Nanobody substitutions against bovine hexosaminidase D

The starting design is a 122-residue nanobody (VHH) that sits across a loop and its neighbouring helices on hexosaminidase D (HEXD) from Bos taurus. All structures here are predicted, and every verdict on binding is computed from their interfaces rather than measured.

Target sequence: MRLVHLDLKGAPPKVCYLSEIFPLFRALGANGILIEYEDMFPYEGHLRLLRAKHAYSPSEIKEILHLATLNELEVIPLVQTFGHMEFVLKHEALAHLREVARFPNTLNPHKEESLALVTAMIDQVMELHPGARWFHVGCDEVYYLGEGETSRQWLQQEPNSKAKLCLSHMEAVASHMRARYPTTTPLMWDDMLRDIPEDQLSGSRVPQLVEPVLWDYGADLDLHGKALLVEKYRKSGFSWLWAASAFKGATGVNQSLTPIEHHLRNHLQWLQVAGSVPADTLRGIILTGWQRYDHFSVLCELLPVGIPSLAVCLQALLHGDFAENVKARVENFLGISSLEEMSFRR

Starting design: QVQLVESGGGLVQPGGSLRLSCAASGFTFDDYAMSWVRQPPGKGLEWVSGIDWSGASTDYRDSVEGRFTIIRDNDKKMVYLQMTSLKTEDTAVYYCARMKFAWGDEYVFDHEGQGTQVTVSS

Here is the predicted structure of the unmutated complex.
């Protein structure tokens, strides 16, 4: 599968724009989208405080799902449940659920109210995504885990560890999903799992509950290191893995490559990883497009930079290379005479 | 130039054993996953077994799991398929193939050898 990540942080794109861009994604070779709502979901009831004033309505989400179906795009929703919880934990009423009181990024995994909160968020999103085959629960960049007061006391007790704490929360979230939505498979970012020893991973229930997403946005991947990590996850009991690349943002500080050249190389490197592992290992790749603190619309950012990069990356993935015939297909699709003319200063 | 050369096929009775070999040259062998694919008489190609770049991770078609073993030797640039408990339905031409990539059920191989005939009959 080839999924385009829609990062909705800031402002959601208008549904009429998505009606134009979803046919484009499909024509370029995508067969799915990963929607990261954050506060752009119409949370209700006791979760209403999470809802941004410009969030989608329930009817707009239903229309988006209908547009995705018309364009043969699988939809995977993403809801953060561990790290990246600032949009939740910034609220005074929920600040007691922080792992570390002064940092709003990480949910305290020891509180029953913490699990109740994130499972309620999942349940509201799932109400509008009935029959979703996958649901991404985030779990990336869980900063300061183990540094809260309750965590420090818990970690003093044998055999407790930070790895056990991390896996326990992941297991609790994934178990809720499996029990309530038995046809839906949770996805998780893999960064918090990378350093957990194989015996601890296999000794938990997480490998039977989730499919991890291995992300790396670099122009030069450690190909054998990625293959060794893939082997560790398979030996730990994970049935399927996913790759994640970047078509926009997160390129690092190396300026020897243009953004498009950097992203193209990232995708070609992931193709080499996919060629080095067994055939039934990687279910798909997620092409990520990250927003930063800028609160401008997807229309403004996607047109000047995102679309040419996405076209290059999707076509490279679809054809397995970026030779002259593939390059010509992208130039024709974009209505340009040369990709070299697409040199951008952003 | 990429080359894959299969050998070790032959005629064997049901329940017998064979070991197929594949000699690789013309590329960085330990950068690639390798597979065995087969073509039964009058049928299309079917995947049999795969092995990762290091030889540490293997997979098998359900119908051969427990009977066939894929092995690689990166120093000698060789892939092997050890076949035991052979059945008449294992009769096919067996090809060694280099993986280009795979996503889910989408498998792409960019090179294969000439094949070696395996015939299982009483």
């Amino acid at each position: 599968m080839r999924l385009v990540h829609l990062d909705l942080k800031g402002a959601p794109p208008k549904v009429c724009y998505l009606s134009e861009i979803f046919p484009l994604f499909r024509a370029l070779g995508a067969n799915g989208i990963l929607i990261e709502y954050e506060d752009m979901f119409p949370y209700e009831g006791h979760l209403r405080l999470l809802r941004a004033k410009h969030a989608y309505s329930p009817s707009e989400i239903k229309e988006i799902l209908h547009l995705a179906t018309l364009n043969e795009l699988e939809v995977i929703p993403l809801v953060q449940t561990f790290g990246h919880m600032e949009f939740v934990l910034k609220h005074e009423a929920l600040a007691h659920l922080r792992e570390v009181a002064r940092f709003p990024n990480t949910l305290n995994p020891h509180k029953e109210e913490s699990l109740a909160l994130v499972t309620a968020m999942i349940d509201q999103v799932m109400e509008l995504h009935p029959g979703a085959r996958w649901f991404h629960v985030g779990c990336d960049e869980v900063y300061y885990l183990g540094e809260g007061e309750t965590s420090r006391q818990w970690l003093q007790q044998e055999p407790n560890s930070k790895a056990k704490l991390c896996l326990s929360h992941m297991e609790a979230v994934a178990s809720h999903m499996r029990a309530r939505y038995p046809t839906t498979t949770p996805l998780m970012w893999d960064d918090m799992l990378r350093d957990i020893p194989e015996d601890q991973l296999s000794g938990s229930r997480v490998p039977q509950l989730v499919e991890p997403v291995l992300w790396d946005y670099g122009a030069d991947l450690d190909l054998h290191g990625k293959a060794l990590l893939v082997e560790k996850y398979r030996k730990s009991g994970f049935s399927w893995l996913w790759a994640a690349s970047a078509f926009k943002g997160a390129t690092g500080v190396n300026q020897s490559l243009t953004p498009i050249e950097h992203h193209l190389r990232n995708h070609l490197q992931w193709l080499q990883v996919a060629g080095s592992v067994p055939a039934d290992t990687l279910r798909g790749i997620i092409l990520t497009g990250w927003q930063r603190y800028d609160h401008f619309s997807v229309l403004c950012e996607l047109l000047p930079v995102g679309i040419p990069s996405l076209a290059v990356c999707l076509q490279a993935l679809l054809h397995g290379d970026f030779a002259e015939n593939v390059k010509a297909r992208v130039e024709n699709f974009l209505g340009i005479s040369s990709l070299e003319e697409m040199s951008f200063r952003r | 130039q990429v080359q894959l050369v299969e050998s070790g096929g032959g005629l064997v009775q049901p329940g017998g054993s064979l070991r197929l070999s594949c000699a690789a040259s013309g590329f960085t062998f330990d950068d690639y996953a390798m597979s065995w694919v087969r073509q039964p008489p009058g049928k299309g190609l079917e995947w049999v077994s795969g092995i990762d770049w290091s030889g540490a991770s293997t997979d098998y078609r359900d119908s051969v799991e427990g009977r066939f073993t894929i092995i690689r030797d990166n120093d000698k640039k060789m892939v092997y398929l050890q076949m035991t408990s052979l059945k008449t339905e294992d009769t096919a031409v067996y090809y060694c193939a280099r993986m280009k990539f795979a996503w889910g059920d989408e498998y792409v191989f960019d090179h294969e050898g000439q094949g070696t005939q395996v015939t299982v009959s009483s």

Numbering is sequential along each chain, with no antibody scheme applied. The binder's A33, D52, S57, M99, A102 and Y107 gather around the target stretch from G275 to A279. To one side, binder W53 lies against the target helix bearing H224, A227 and L228. In the binder's CDR3 loop, F101 rests on target L271, A274 and G320, W103 reaches a hydrophobic patch around target L282 and I285, and K100 and E106 form salt bridges with target D321 and R2. Each design below is made from the best one so far, called the parent.

F101Y is predicted to make the nanobody bind better, and it is carried forward. The tyrosine touches target L271, A274 and G320 just as the phenylalanine does. It keeps the aromatic ring and adds a hydroxyl, but the unchanged contacts do not explain the gain.

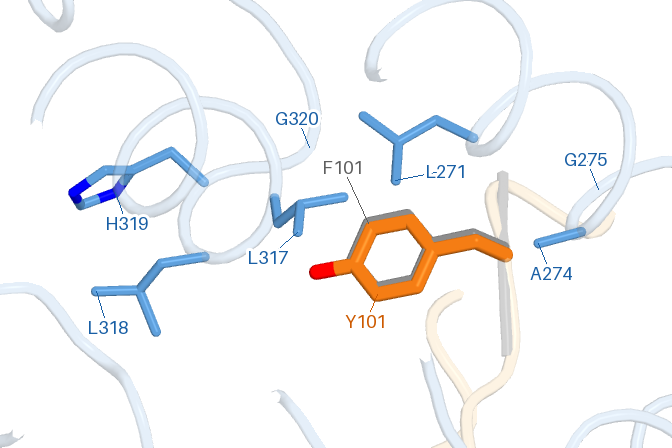
F101Y near target L271, A274, L318 and G320, with the old side chain gray, the new one orange and target residues blue. These views use one predicted model apiece and draw its polar contacts as dashes; some don't hold up in repeat predictions, and the text doesn't count them.

With A102E in place, the binder is expected to bind far worse, so the parent stays. The alanine's methyl group sits against target A279, whereas the glutamate design has no reliable placement on the target. A long, charged side chain probably fits poorly at this small nonpolar contact.

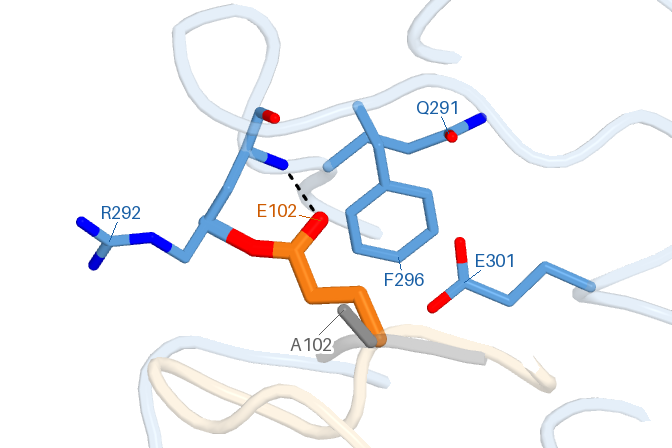
A102E, with the parent binder overlaid on the new pose and target Q291, R292, F296 and E301 drawn.

Computed against the parent, Y101S is strongly negative for binding and is dropped. Serine removes the ring that covers target L271, A274 and G320, and the prediction no longer settles on a binding mode. This suggests that the interface depends on the broad surface that phenylalanine and tyrosine both supply.

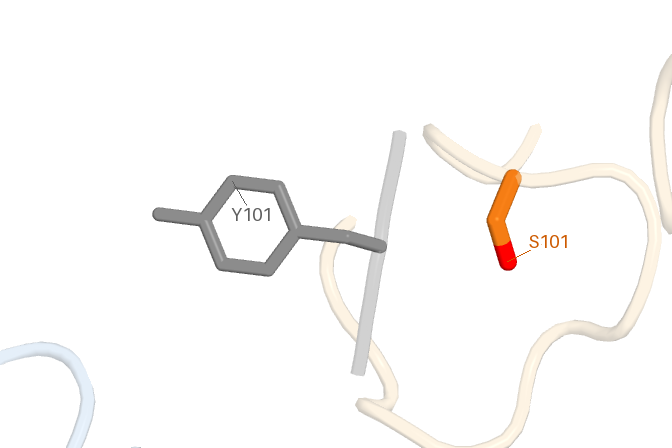
Y101S, with the parent binder overlaid on the new pose.

A56F leaves predicted binding about the same and is not kept. Phenylalanine leans on target E231, as alanine does, and a large hydrophobic ring probably has little to gain beside a carboxylate. Elsewhere, binder K100 trades its salt bridge with target D321 for a hydrogen bond to the backbone of target H319, and binder S57 loses a hydrogen bond to target R234.

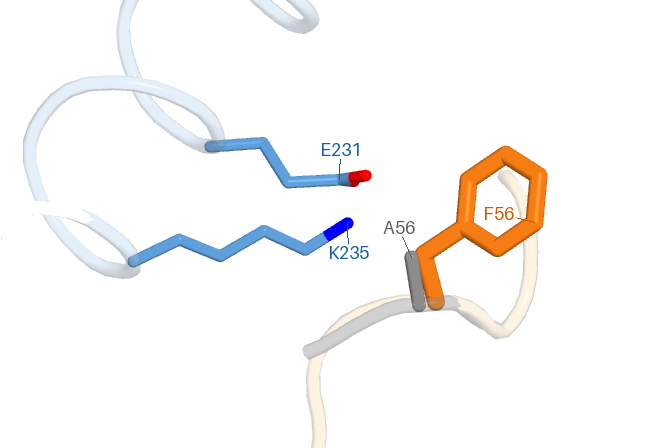
A56F beside target E231 and K235.

With A56S in place, the modelled binder holds the target about as well as the parent, which is retained. Serine keeps the alanine's contact with target E231 and adds a hydrogen bond to it. However, salt bridges from binder D59 to target R234 and from binder K100 to target D321 disappear, which may offset the new bond.

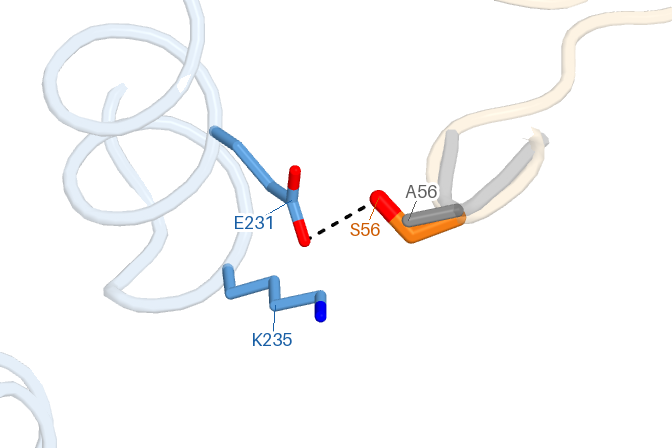
A56S beside target E231 and K235.

Compared with the parent, G104S brings a large drop in computed binding, and glycine stays. The glycine's backbone forms hydrogen bonds with the backbone of target L282 and R283, while the serine design cannot be placed with confidence. Such close pairing of main chains may leave no room for a side chain, or may need a backbone shape that only glycine adopts easily.

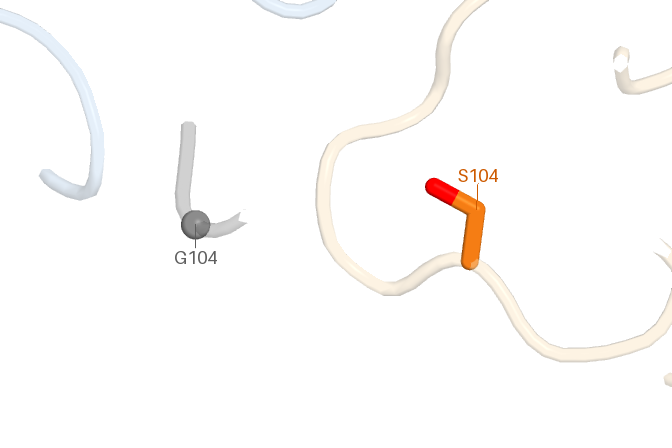
G104S, with the parent binder overlaid on the new pose.

A56G improves predicted binding, and this design becomes the parent, carrying F101Y+A56G. Where alanine presses on target E231, glycine only grazes it and target K235. Its neighbours engage instead: binder D52 now contacts target E231, and binder W53 forms a hydrogen bond to the same residue. Since neither phenylalanine nor serine helps here, the benefit may come from extra room or backbone freedom that lets the CDR2 loop settle against the helix.

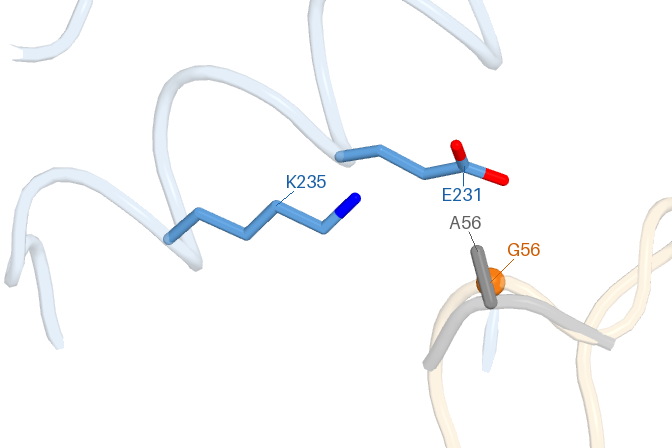
A56G beside target E231 and K235.

With W103Y, the nanobody is expected to bind far worse, and tryptophan stays. In the parent, its indole spreads over target A243, L271, A274, L282, G284 and I285; with tyrosine, no dependable bound arrangement emerges. The smaller, more polar ring likely cannot fill this hydrophobic patch, so being aromatic seems not to be enough.

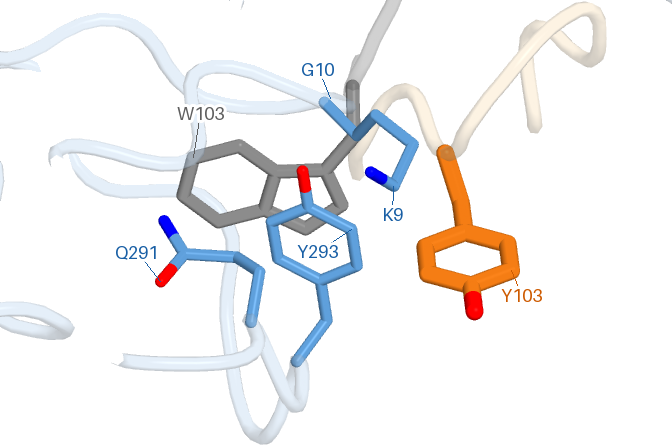
W103Y, with the parent binder overlaid on the new pose and target K9, G10, Q291 and Y293 drawn.

The computed outcome for D59T is strongly positive for binding, and the parent becomes F101Y+A56G+D59T. Aspartate holds a negative charge close to that of target D280. Neutral threonine nestles against target P278, A279 and D280 and forms a hydrogen bond to the backbone of A279. Binder W47 also comes into contact with target A279 and D280, and binder M99 with target P278. Relieving the repulsion probably lets this face close onto the target loop, outweighing the loss of hydrogen bonds from binder D30 and D31 to target H224.

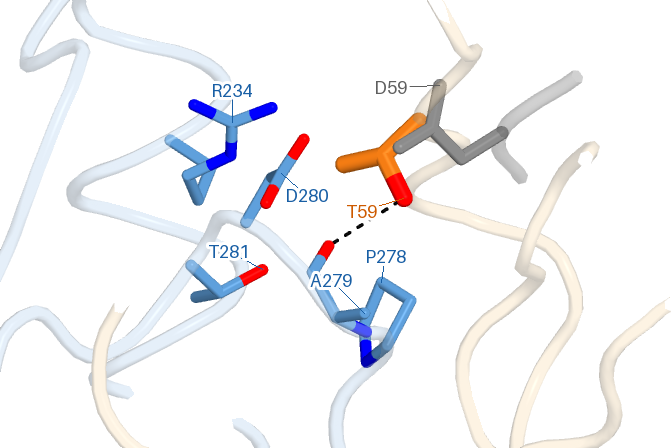
D59T near target R234, P278, A279 and D280.

A33E makes predicted binding far worse and is set aside. Alanine tucks against target S276 and V277, with a hydrogen bond between its backbone and that of target G275. Glutamate instead reaches target P278 and bonds to the backbone of A279, and the nanobody shifts, taking binder W47 off target A279 and D280. The longer side chain appears not to fit in the parent's arrangement.

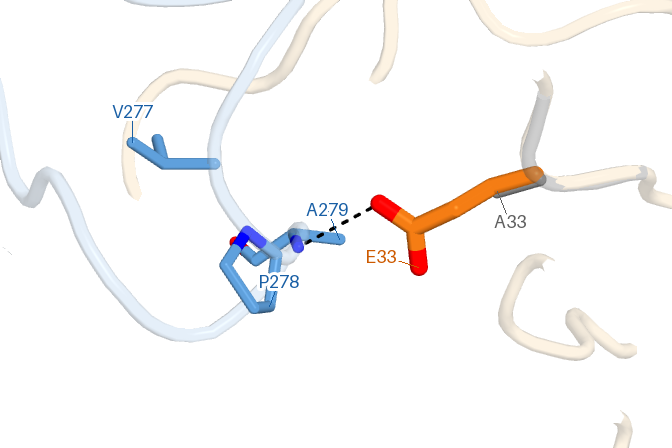
A33E, with the parent binder overlaid on the new pose and target V277, P278 and A279 drawn.

With D52S in place, the modelled binder holds the target better, and the parent is now F101Y+A56G+D59T+D52S. Aspartate puts a negative charge beside target E231, whereas serine offers that carboxylate a hydrogen bond. Hydrogen bonds also return between binder D31 and target H224 and between binder W53 and target E231. As at position 59, the likely benefit is that a small neutral partner replaces a repelling charge.

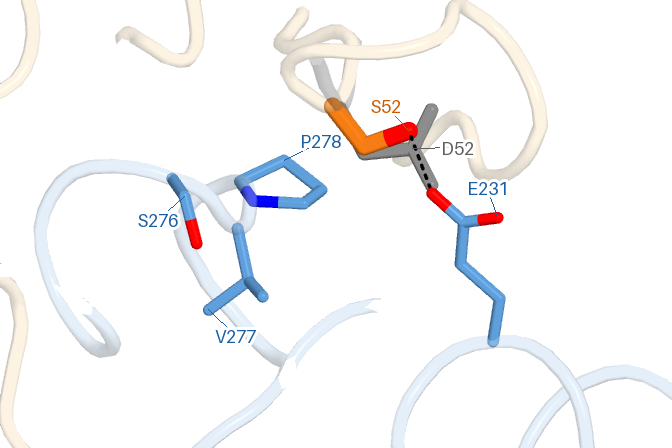
D52S near target E231, S276, V277 and P278.

Against the parent, A33N is computed to be strongly negative for binding, so alanine remains. The parent's close fit at target G275, S276 and V277 gives way to an uncertain placement of the nanobody. Asparagine is neutral yet, like glutamate, does great harm, which points to size more than charge as the limit here.

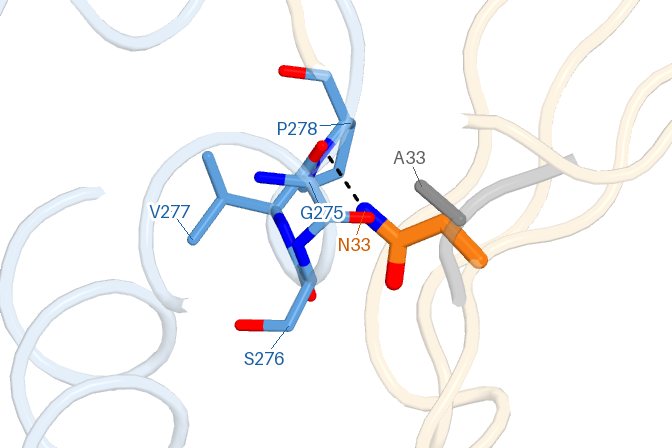
A33N beside target G275, S276, V277 and P278.

A102M is predicted to make the nanobody bind far worse and is not carried forward. Alanine rests on target A279, but with methionine the model finds no trustworthy pose. Since a long nonpolar side chain and a long charged one both fare badly, this position probably has room only for something small.

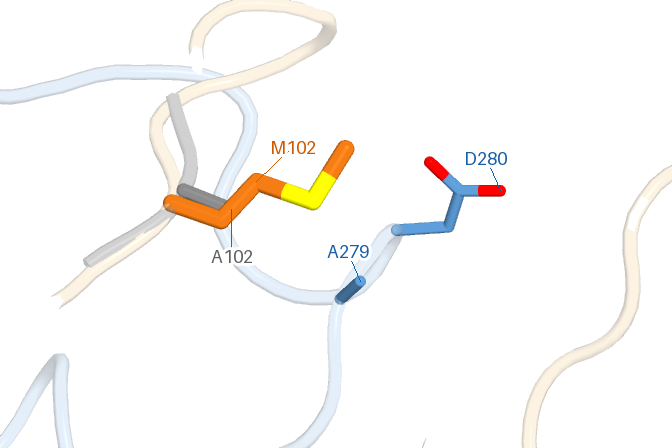
A102M beside target A279 and D280.

With W53T, expected binding is about the same, and the parent keeps its tryptophan. Threonine preserves the contact and backbone hydrogen bond with target S276, but gives up the indole's contacts with target H224, A227 and L228 and the hydrogen bond to E231. Binder D31 and S52 also lose their hydrogen bonds to that helix. In possible compensation, binder K100 regains its salt bridge with target D321 and binder W103 touches target A243. The backbone at position 53 may matter more than its large ring.

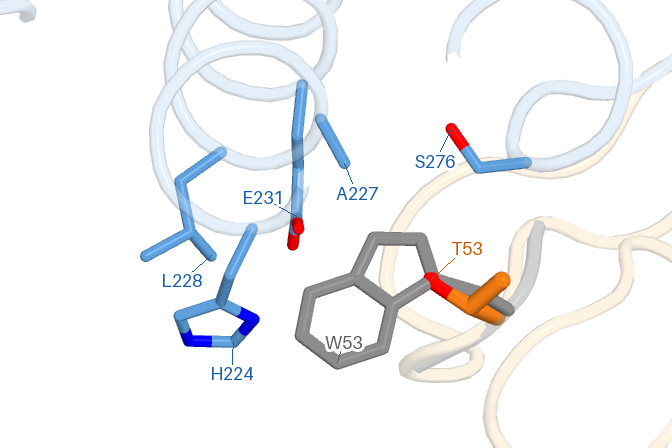
W53T near target H224, A227, L228, E231 and S276.

The best design overall is D52S+A56G+D59T+F101Y. It is predicted to bind far better than the starting design, and its interface is modelled with confidence.

Final design: QVQLVESGGGLVQPGGSLRLSCAASGFTFDDYAMSWVRQPPGKGLEWVSGISWSGGSTTYRDSVEGRFTIIRDNDKKMVYLQMTSLKTEDTAVYYCARMKYAWGDEYVFDHEGQGTQVTVSS

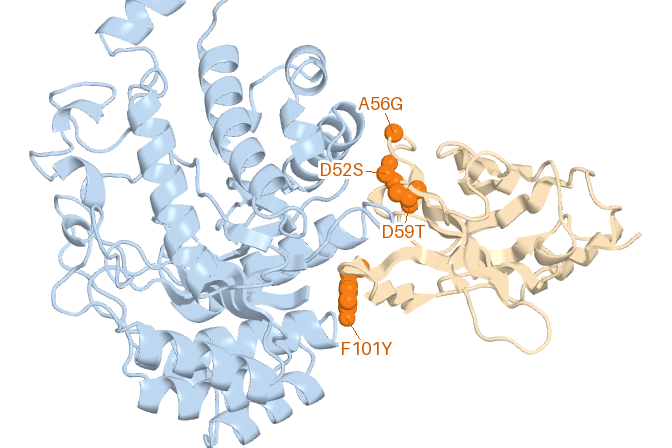
The whole final complex, with the target pale blue, the binder pale orange and the side chains that differ from the start as orange spheres.

Against this target, the predictions favor a binder anchored by two aromatic residues in CDR3: tryptophan at 103 on the patch around target A274, L282 and I285, and a ring at 101, preferably tyrosine, over target L271 and G320. Where the binder runs close along target G275 to R283, they favor very small residues, with alanine at 33 and 102 and glycine at 104. Near the acidic target residues E231 and D280, they prefer small neutral hydrogen-bonding partners, serine at 52 and threonine at 59, along with glycine at 56. Binder position 53 is more tolerant, accepting tryptophan or threonine. The predictions argue against adding bulk at 33, 102 or 104, shrinking the anchors at 101 and 103, and placing a negative charge next to target E231 or D280.